# Recognizing the sheet face of a MORN repeat protein

A β-sheet face poses a mixed chemical problem. Aromatic and aliphatic side chains lie among charged and polar ones, and a partner must cover the first kind without stranding the second away from water. Here the sheet and its flanking loops belong to a MORN repeat variant from Algoriphagus hitonicola, and the partner is a helical minibinder of 65 residues.

Target sequence, possibly one domain of the protein: MTRWGLIFGIRLKIENFKYEILLVSDHFTSLVKKYLMRKFTFFLCFIFQSFFVFGQSLTFFDSYLLPISDTSKVDPSYLRIEFIENGVFHDQLYTLDSVKVSHLIALLDENNAKKSQQLTYYYPDGEVSSKTKMDFEQDIKVEMHYYPNGKLKHSATFNSGKLEAEKYFSQNGEEI

Starting binder: DKYARRLRHLRKSPSLSREERLALAARYSREIDDDDGISPDDKRHLRLSLYHIAIDPDLLRFYRR

The two are predicted to dock like this:
């Protein structure tokens, strides 16, 4: 099956769409096809989640995390996905290869104000690189950083914005 | 260090719009990328931190009616 066969194999339903693709320059046409394939994968994941999710929002970003309004002019590097599910807010950031970069989870009160949140960053291989937990009612923040082997490397606790405790660990788990 | 000051500056800039904060975070991210004294892992973490502070750390504001 050729690279062109996938586009022309559904010709009855997409003739007009095929014509619009051919009017775009070869460089942008290649990028649009790549994004449509990756976006199709994300779209399938969202359809599965949509039975339980309301109010999803998708935003593309460039390599410096500036939002892109016109993807024909700027090559996207990241996709942000926002939704609320059962009083829990989610803000997920992915590369266009579907690699998860970060995930913010926030617990909401009855007025949709944050009670707490957790922000997780990931290594490129999907292992957790850091977690930041915030309790907005007590004004406590805990930052945790991990080695690629999953062991804690560093933790810091802030109370009302003041550093209260800080620990460093070796790759063997020994406190330094 | 200078990057911790930049992070704090973004946190304490409530008069800036989201667009202005994201532009400032992007400028700082380009400066971080140009600093060969920062490991690639630290660059990635700093850029993500700048982004999250800029995008609006109080998520409930995007539900403003």
């Amino acid at each position: 099956m050729t690279r062109w066969g996938l586009i022309f194999g559904i010709r009855l339903k997409i003739e007009n769409f095929k014509y619009e693709i051919l009017l775009v320059s070869d460089h942008f046409t290649s990028l649009v096809k790549k994004y449509l394939m990756r976006k199709f994968t994300f779209f399938l994941c969202f359809i599965f989640q949509s039975f339980f999710v309301f109010g999803q929002s998708l935003t593309f970003f460039d390599s410096y995390l500036l939002p892109i309004s016109d993807t024909s002019k700027v090559d996207p590097s990241y996709l942000r996905i926002e939704f609320i599910e059962n009083g829990v807010f989610h803000d997920q950031l992915y590369t266009l290869d579907s690699v998860k970069v970060s995930h913010l989870i926030a617990l909401l009160d009855e007025n949709n104000a944050k009670k707490s949140q957790q922000l997780t960053y990931y290594y490129p291989d999907g292992e957790v690189s850091s977690k930041t937990k915030m309790d907005f009612e007590q004004d406590i923040k805990v930052e945790m950083h991990y080695y690629p082997n999953g062991k804690l490397k560093h933790s810091a606790t802030f109370n009302s914005g003041k550093l209260e405790a800080e620990k460093y660990f070796s790759q063997n788990g020994e406190e330094i | 260090d200078k990057y911790a000051r930049r992070l704090r500056h973004l946190r304490k800039s409530p008069s800036l719009s989201r667009e202005e904060r994201l532009a400032l975070a992007a400028r700082y991210s380009r400066e971080i990328d140009d600093d060969d004294g920062i490991s690639p892992d630290d660059k990635r973490h700093l850029r993500l931190s700048l982004y999250h502070i800029a995008i609006d750390p109080d998520l409930l504001r995007f539900y403003r009616r």

All structures, and all verdicts on binding, are computed rather than measured. Each variant is made from and compared with the parent, the best design so far, and only an improvement is carried forward. Residues are the binder's unless assigned to the target.

## 1. D58Y + L60I + Y63F

Asp58, in helix 4, grazes the target's Lys114, while Leu60 and Tyr63 make no lasting contact. With these substitutions, affinity is expected to decrease. None of the new side chains settles on the target, so the contacts leave the loss largely unexplained.

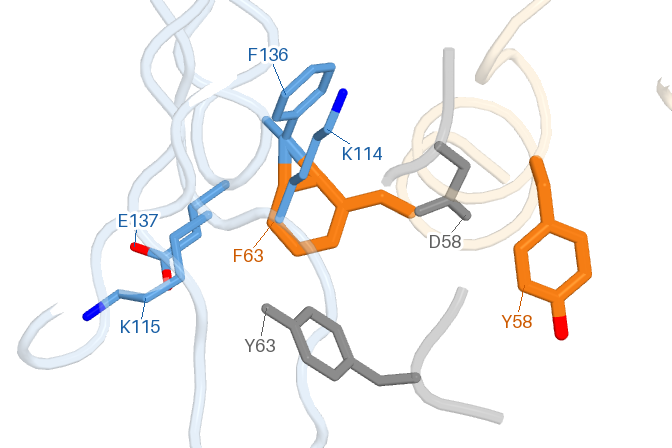
Y63F and D58Y near the target's Lys114 and Phe136, with the old binder overlaid on the new pose (old side chains gray, new orange, target residues blue). Dashes in these pictures mark polar contacts in a single prediction; the description keeps to bonds found in a majority of the models.

## 2. A23M + Y51Q + F62V

Tyr51, in helix 3, lies against the target's Phe61, Leu65 and Leu93. Ala23 brushes target Leu66, and Phe62 has no regular partner. When binding is computed, the substitutions hurt it severely. No reliable pose emerges. Glutamine may be unable to reproduce tyrosine's fit to that nonpolar patch, although its effect is not isolated.

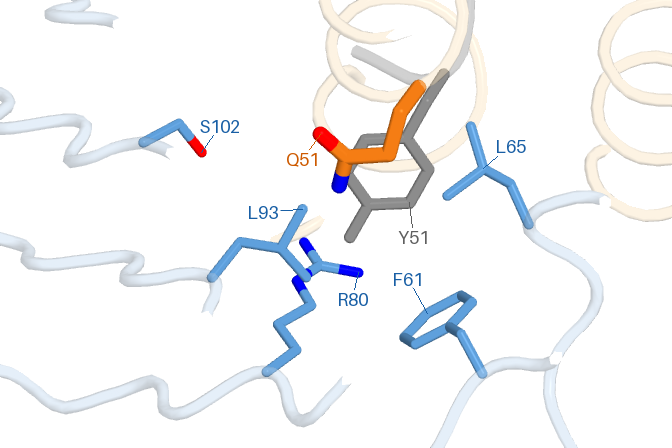
Y51Q beside the target's Phe61, Leu65 and Leu93.

## 3. H9G + K12E + S29A

His9 and Lys12, in helix 1, do not engage the target, and Ser29, in helix 2, skims its Tyr64. By the model's reckoning, this variant is about as good a binder as the parent. Ala29 rests on that tyrosine without evident benefit, and the other two positions remain free.

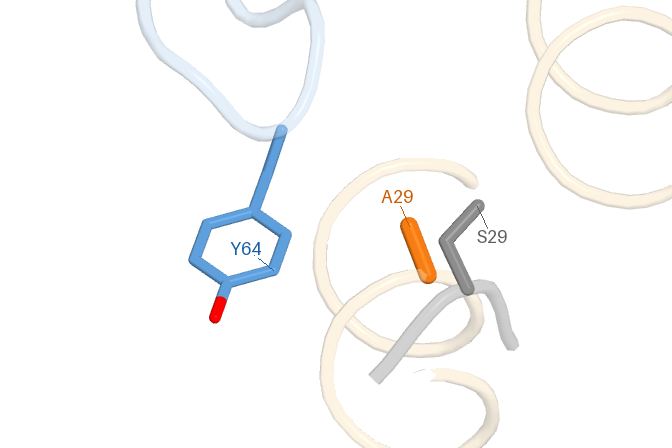
S29A beside the target's Tyr64.

## 4. A26S + S29A + S49D

Ala26 sits against target Leu66, Ser29 skims target Tyr64, and Ser49, in helix 3, has a backbone hydrogen bond to target Tyr121. From simulations of the complex, this variant is predicted to bind more favorably, and it becomes the parent.

Ser26 keeps the leucine contact, adds packing against target Tyr64 and hydrogen-bonds to that residue's backbone. Asp49 adds a side-chain hydrogen bond to target Tyr121, while His52 loses its own. Ala29 makes only glancing contact. The gain plausibly comes from short polar side chains pairing with the loop backbone, the tyrosine hydroxyl, or both.

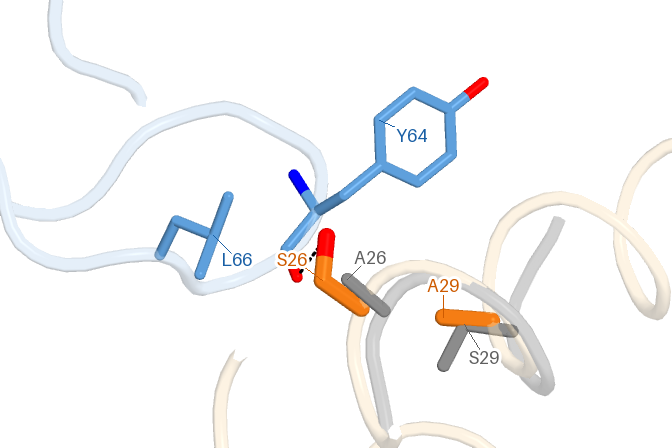
A26S and S29A beside the target's Tyr64 and Leu66.

## 5. H52L + D56Y + R61Y

His52 hydrogen-bonds to the target's Ser102 and leans on its Leu119 and Tyr121. Asp56, in a loop, forms a salt bridge with target Lys114 and a hydrogen bond with target Gln117. Arg61 is unengaged. Affinity is expected to fall sharply with these substitutions. The model finds no convincing complex, perhaps because leucine cannot replace the histidine's hydrogen bond, nor tyrosine the aspartate's charge.

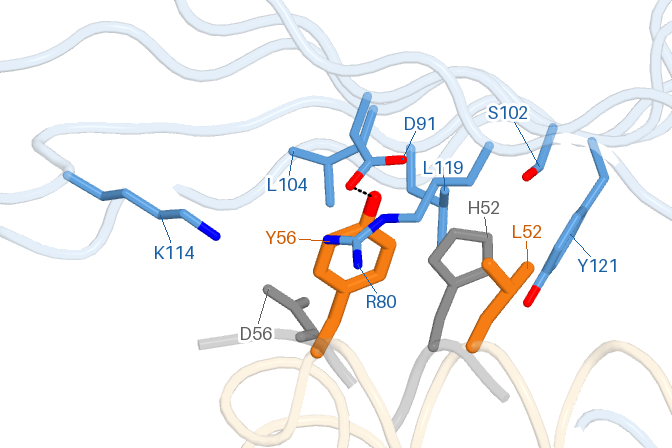
H52L and D56Y among the target's Ser102, Lys114, Leu119 and Tyr121.

## 6. L48I + Y51R

Leu48, in helix 3, covers the target's Val101 and Tyr121, with a backbone hydrogen bond to the latter. Tyr51 covers the target's Phe61, Leu65 and Leu93. Evaluated computationally, the pair hurts binding greatly.

Ile48 touches more residues but loses the hydrogen bond. Arg51 pairs with target Asp91, yet approaches the like charge of target Arg80. The binder shifts, and Ser26 loses its hydrogen bond. The new contacts apparently cannot repay the disturbed fit.

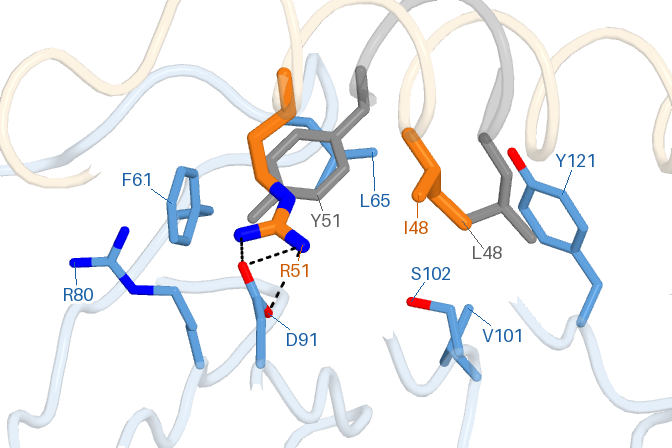
L48I and Y51R among the target's Arg80, Asp91, Val101 and Tyr121.

## 7. L48K + D49E

Leu48 rests on the target's Val101 and Tyr121, and Asp49 hydrogen-bonds to the same tyrosine. The model rates this variant a far weaker binder than the parent and cannot place it reliably. Burying lysine's charge is likely to be costly, and glutamate may overreach the bond that aspartate makes.

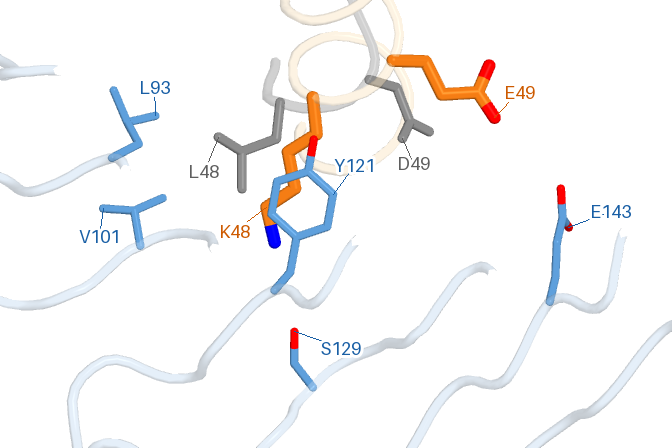
L48K and D49E near the target's Val101, Tyr121 and Glu143.

## 8. D33F + L48N + I55T

Asp33, in helix 2, touches target Tyr64. Along helix 3, Leu48 meets the target's Val101 and Tyr121, and Ile55 its Phe61 and Arg80. The variant is predicted to bind far less favorably than the parent, with no well-defined pose. Making two aliphatic side chains polar probably erodes the hydrophobic face of helix 3.

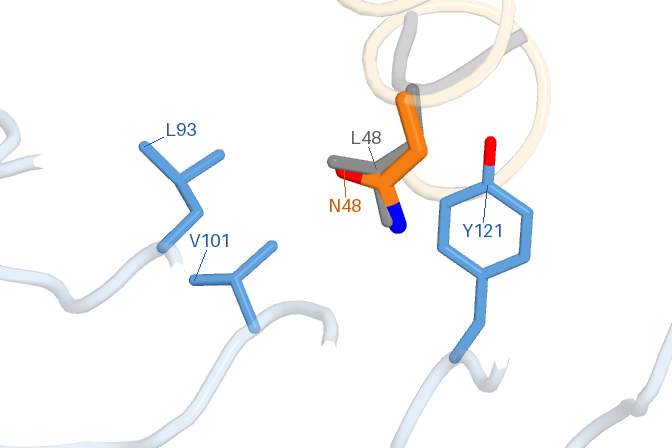
L48N near the target's Leu93, Val101 and Tyr121.

## 9. D33F + Y51E + R61Y

Asp33 contacts target Tyr64, Tyr51 occupies the target's Phe61, Leu65 and Leu93 patch, and Arg61 is free. With this combination, predicted affinity drops steeply. No dependable complex is found. A carboxylate on that nonpolar patch is a likely cause, though Phe33 could contribute.

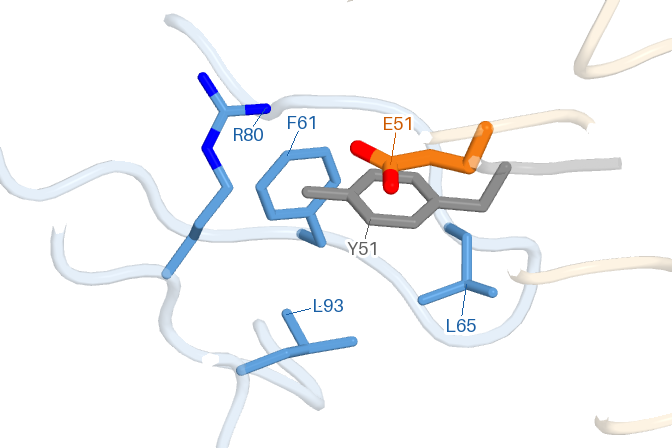
Y51E near the target's Phe61, Leu65, Arg80 and Leu93.

## 10. L22M + A23V + R47T

These positions face one target loop: Leu22 touches its Pro67, Ala23 grazes its Leu66, and Arg47 hydrogen-bonds to its Ser63 backbone. In the calculation, the substitutions neither help nor hurt appreciably. Met22 and Val23 behave like their predecessors. Thr47 gives up the hydrogen bond, but Asp33 gains one to target Tyr64, which may compensate.

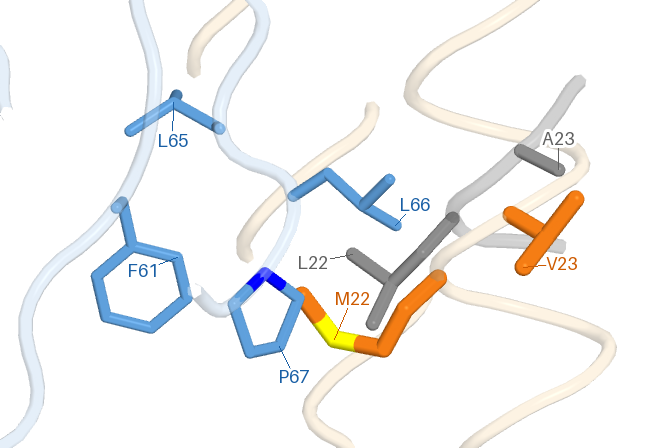
L22M and A23V beside the target's Leu66 and Pro67.

## 11. S26A + D49S

Ser26 hydrogen-bonds to the backbone of target Tyr64, and Asp49 to target Tyr121. With both starting residues restored, the model reckons the variant a weaker binder than the parent. Both side-chain bonds vanish, although His52 regains its bond to target Tyr121. Since Ala29 remains, the gain in variant 4 probably traces to position 26, position 49 or both.

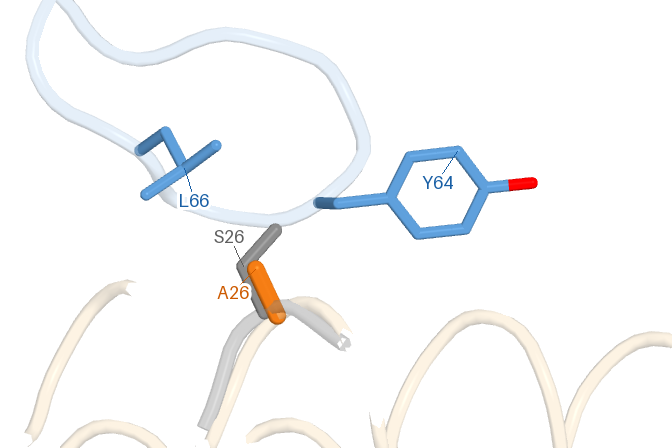
S26A beside the target's Tyr64 and Leu66.

## 12. L48M + H52F + L60F

Leu48 and His52 both press on target Tyr121, and His52 also bonds to target Ser102. Leu60 has no lasting contact. The variant is expected to bind far less favorably than the parent, and its placement is uncertain. Hydrophobicity alone seems insufficient, since methionine lacks leucine's branched shape and phenylalanine lacks histidine's polar nitrogens.

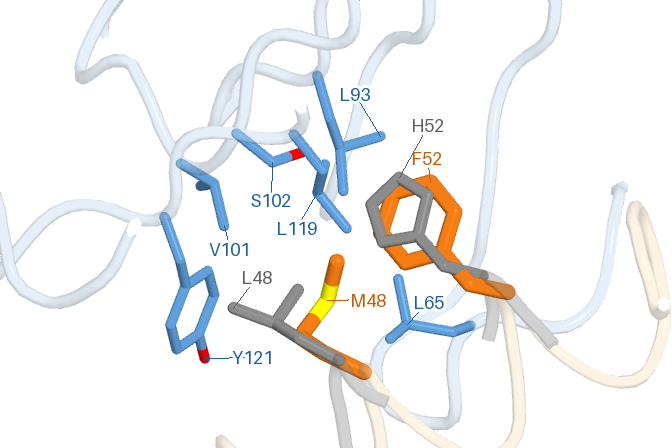
L48M and H52F among the target's Val101, Ser102, Leu119 and Tyr121.

## 13. I55L + R64P

Ile55 lies on the target's Phe61 and Arg80, while Arg64, in the tail, is unengaged. With these substitutions, affinity is predicted to increase greatly, and the variant becomes the parent.

Leu55 keeps only the contact with target Arg80, and Pro64 just reaches target Gly161. New packing appears elsewhere: His45 on target His145, His52 on target Leu104, and Leu59 on target Phe136. Leucine may seat helix 3 better, or proline may restrain the tail, but neither substitution is tested alone.

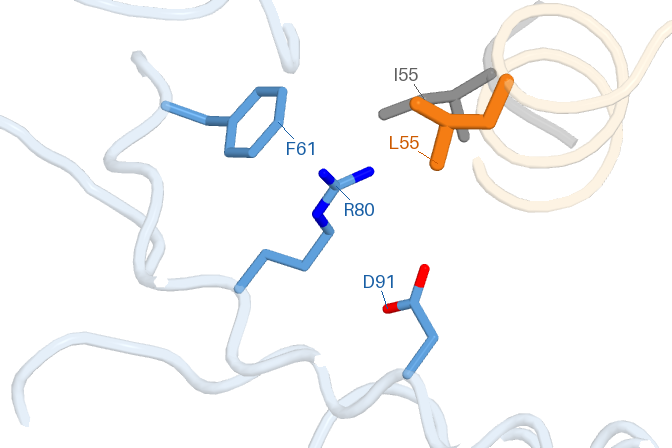
I55L near the target's Phe61, Arg80 and Asp91.

## 14. A23V + D56E + F62I

In this parent, Phe62 nestles among the target's Met134, Asp135, Phe136, Asp139, Ile140 and Lys141. Asp56 pairs with target Lys114, and Ala23 grazes target Leu66. Computed binding suffers heavily from the substitutions.

The binder moves, Ile62 lands on target Phe89, and Glu56 and Val23 lack stable contacts. Because A23V is tolerated in variant 10, the lost ring or salt bridge is the likelier cause.

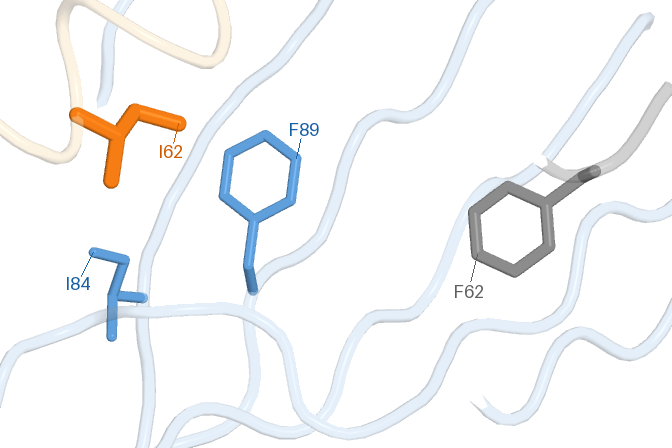
F62I near the target's Ile84 and Phe89, with the old binder overlaid on the new pose.

## 15. R44L + Y51F + L59E

Arg44 touches target Pro124, Tyr51 covers the patch around target Leu93, and Leu59, in helix 4, rests on the target's Met134 and Phe136. By the model's estimate, the variant is a much weaker binder than the parent.

In a shifted pose, Leu44 meets target Val101, Phe51 trades target Leu93 for target Arg80, and Glu59 finds no partner. Losing the tyrosine hydroxyl or the leucine packing could matter, but the effects cannot be separated.

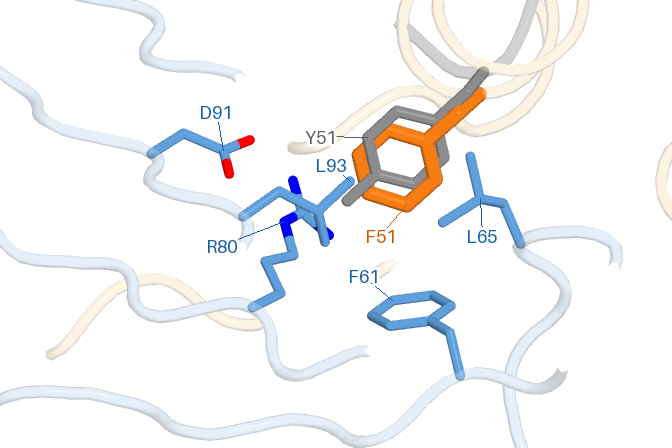
Y51F among the target's Phe61, Leu65, Arg80 and Leu93.

## 16. D41E + L59E

Asp41, in helix 3, brushes target Tyr123, and Leu59 covers the target's Met134 and Phe136. From simulations, this variant is predicted to bind less favorably than the parent.

Glu41 settles against target Tyr123. Glu59 turns to the target's Lys114 and Gln117, forming a salt bridge with the lysine, while Arg61 loses its hold on the target's Phe136 and Gly161. An ion pair seems a poor exchange for the packing of helix 4.

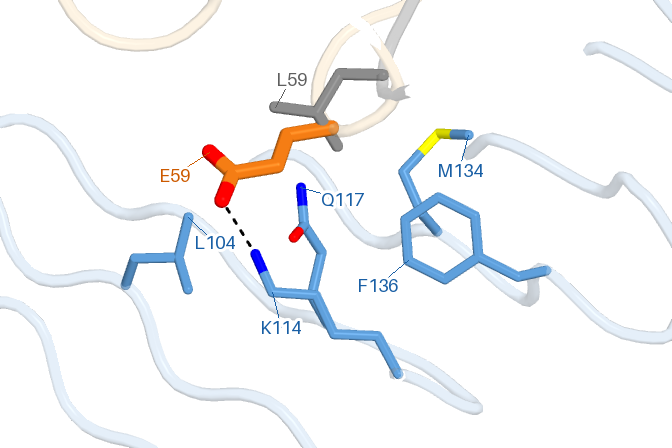
L59E among the target's Lys114, Gln117, Met134 and Phe136.

## What the target wants

The best design is variant 13, which carries A26S + S29A + S49D + I55L + R64P and is predicted to bind far better than the starting binder.

Final binder: DKYARRLRHLRKSPSLSREERLALASRYAREIDDDDGISPDDKRHLRLDLYHIALDPDLLRFYPR

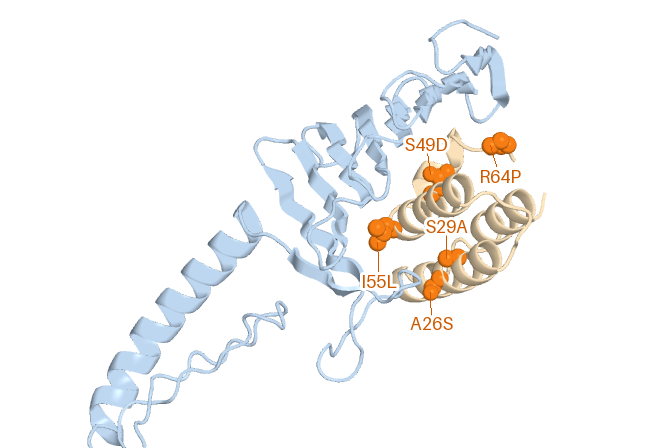
The final complex, with the target pale blue, the binder pale orange and side chains that differ from the start as orange spheres.

The predictions favor a closely fitted helix 3 on the sheet, with leucine at 48, tyrosine at 51, and a histidine at 52 that both packs and hydrogen-bonds. Around this core they favor short polar side chains: Ser26 for the backbone of target Tyr64, Asp49 for target Tyr121, and Asp56 for target Lys114. Leu55 and Pro64 are favored as a pair, and nonpolar Leu59 and aromatic Phe62 extend the interface over the target's Met134 and Phe136.

Because the substitutions come in groups, these assignments remain inferences. Positions 9, 12, 22, 23, 29 and 47 appear to tolerate some change. The predictions disfavor charged or small polar residues at 48 and 51, a purely nonpolar residue at 52, and glutamate at 59. Even conservative replacements at 48, 51, 56 and 62 occur only in variants with large predicted losses.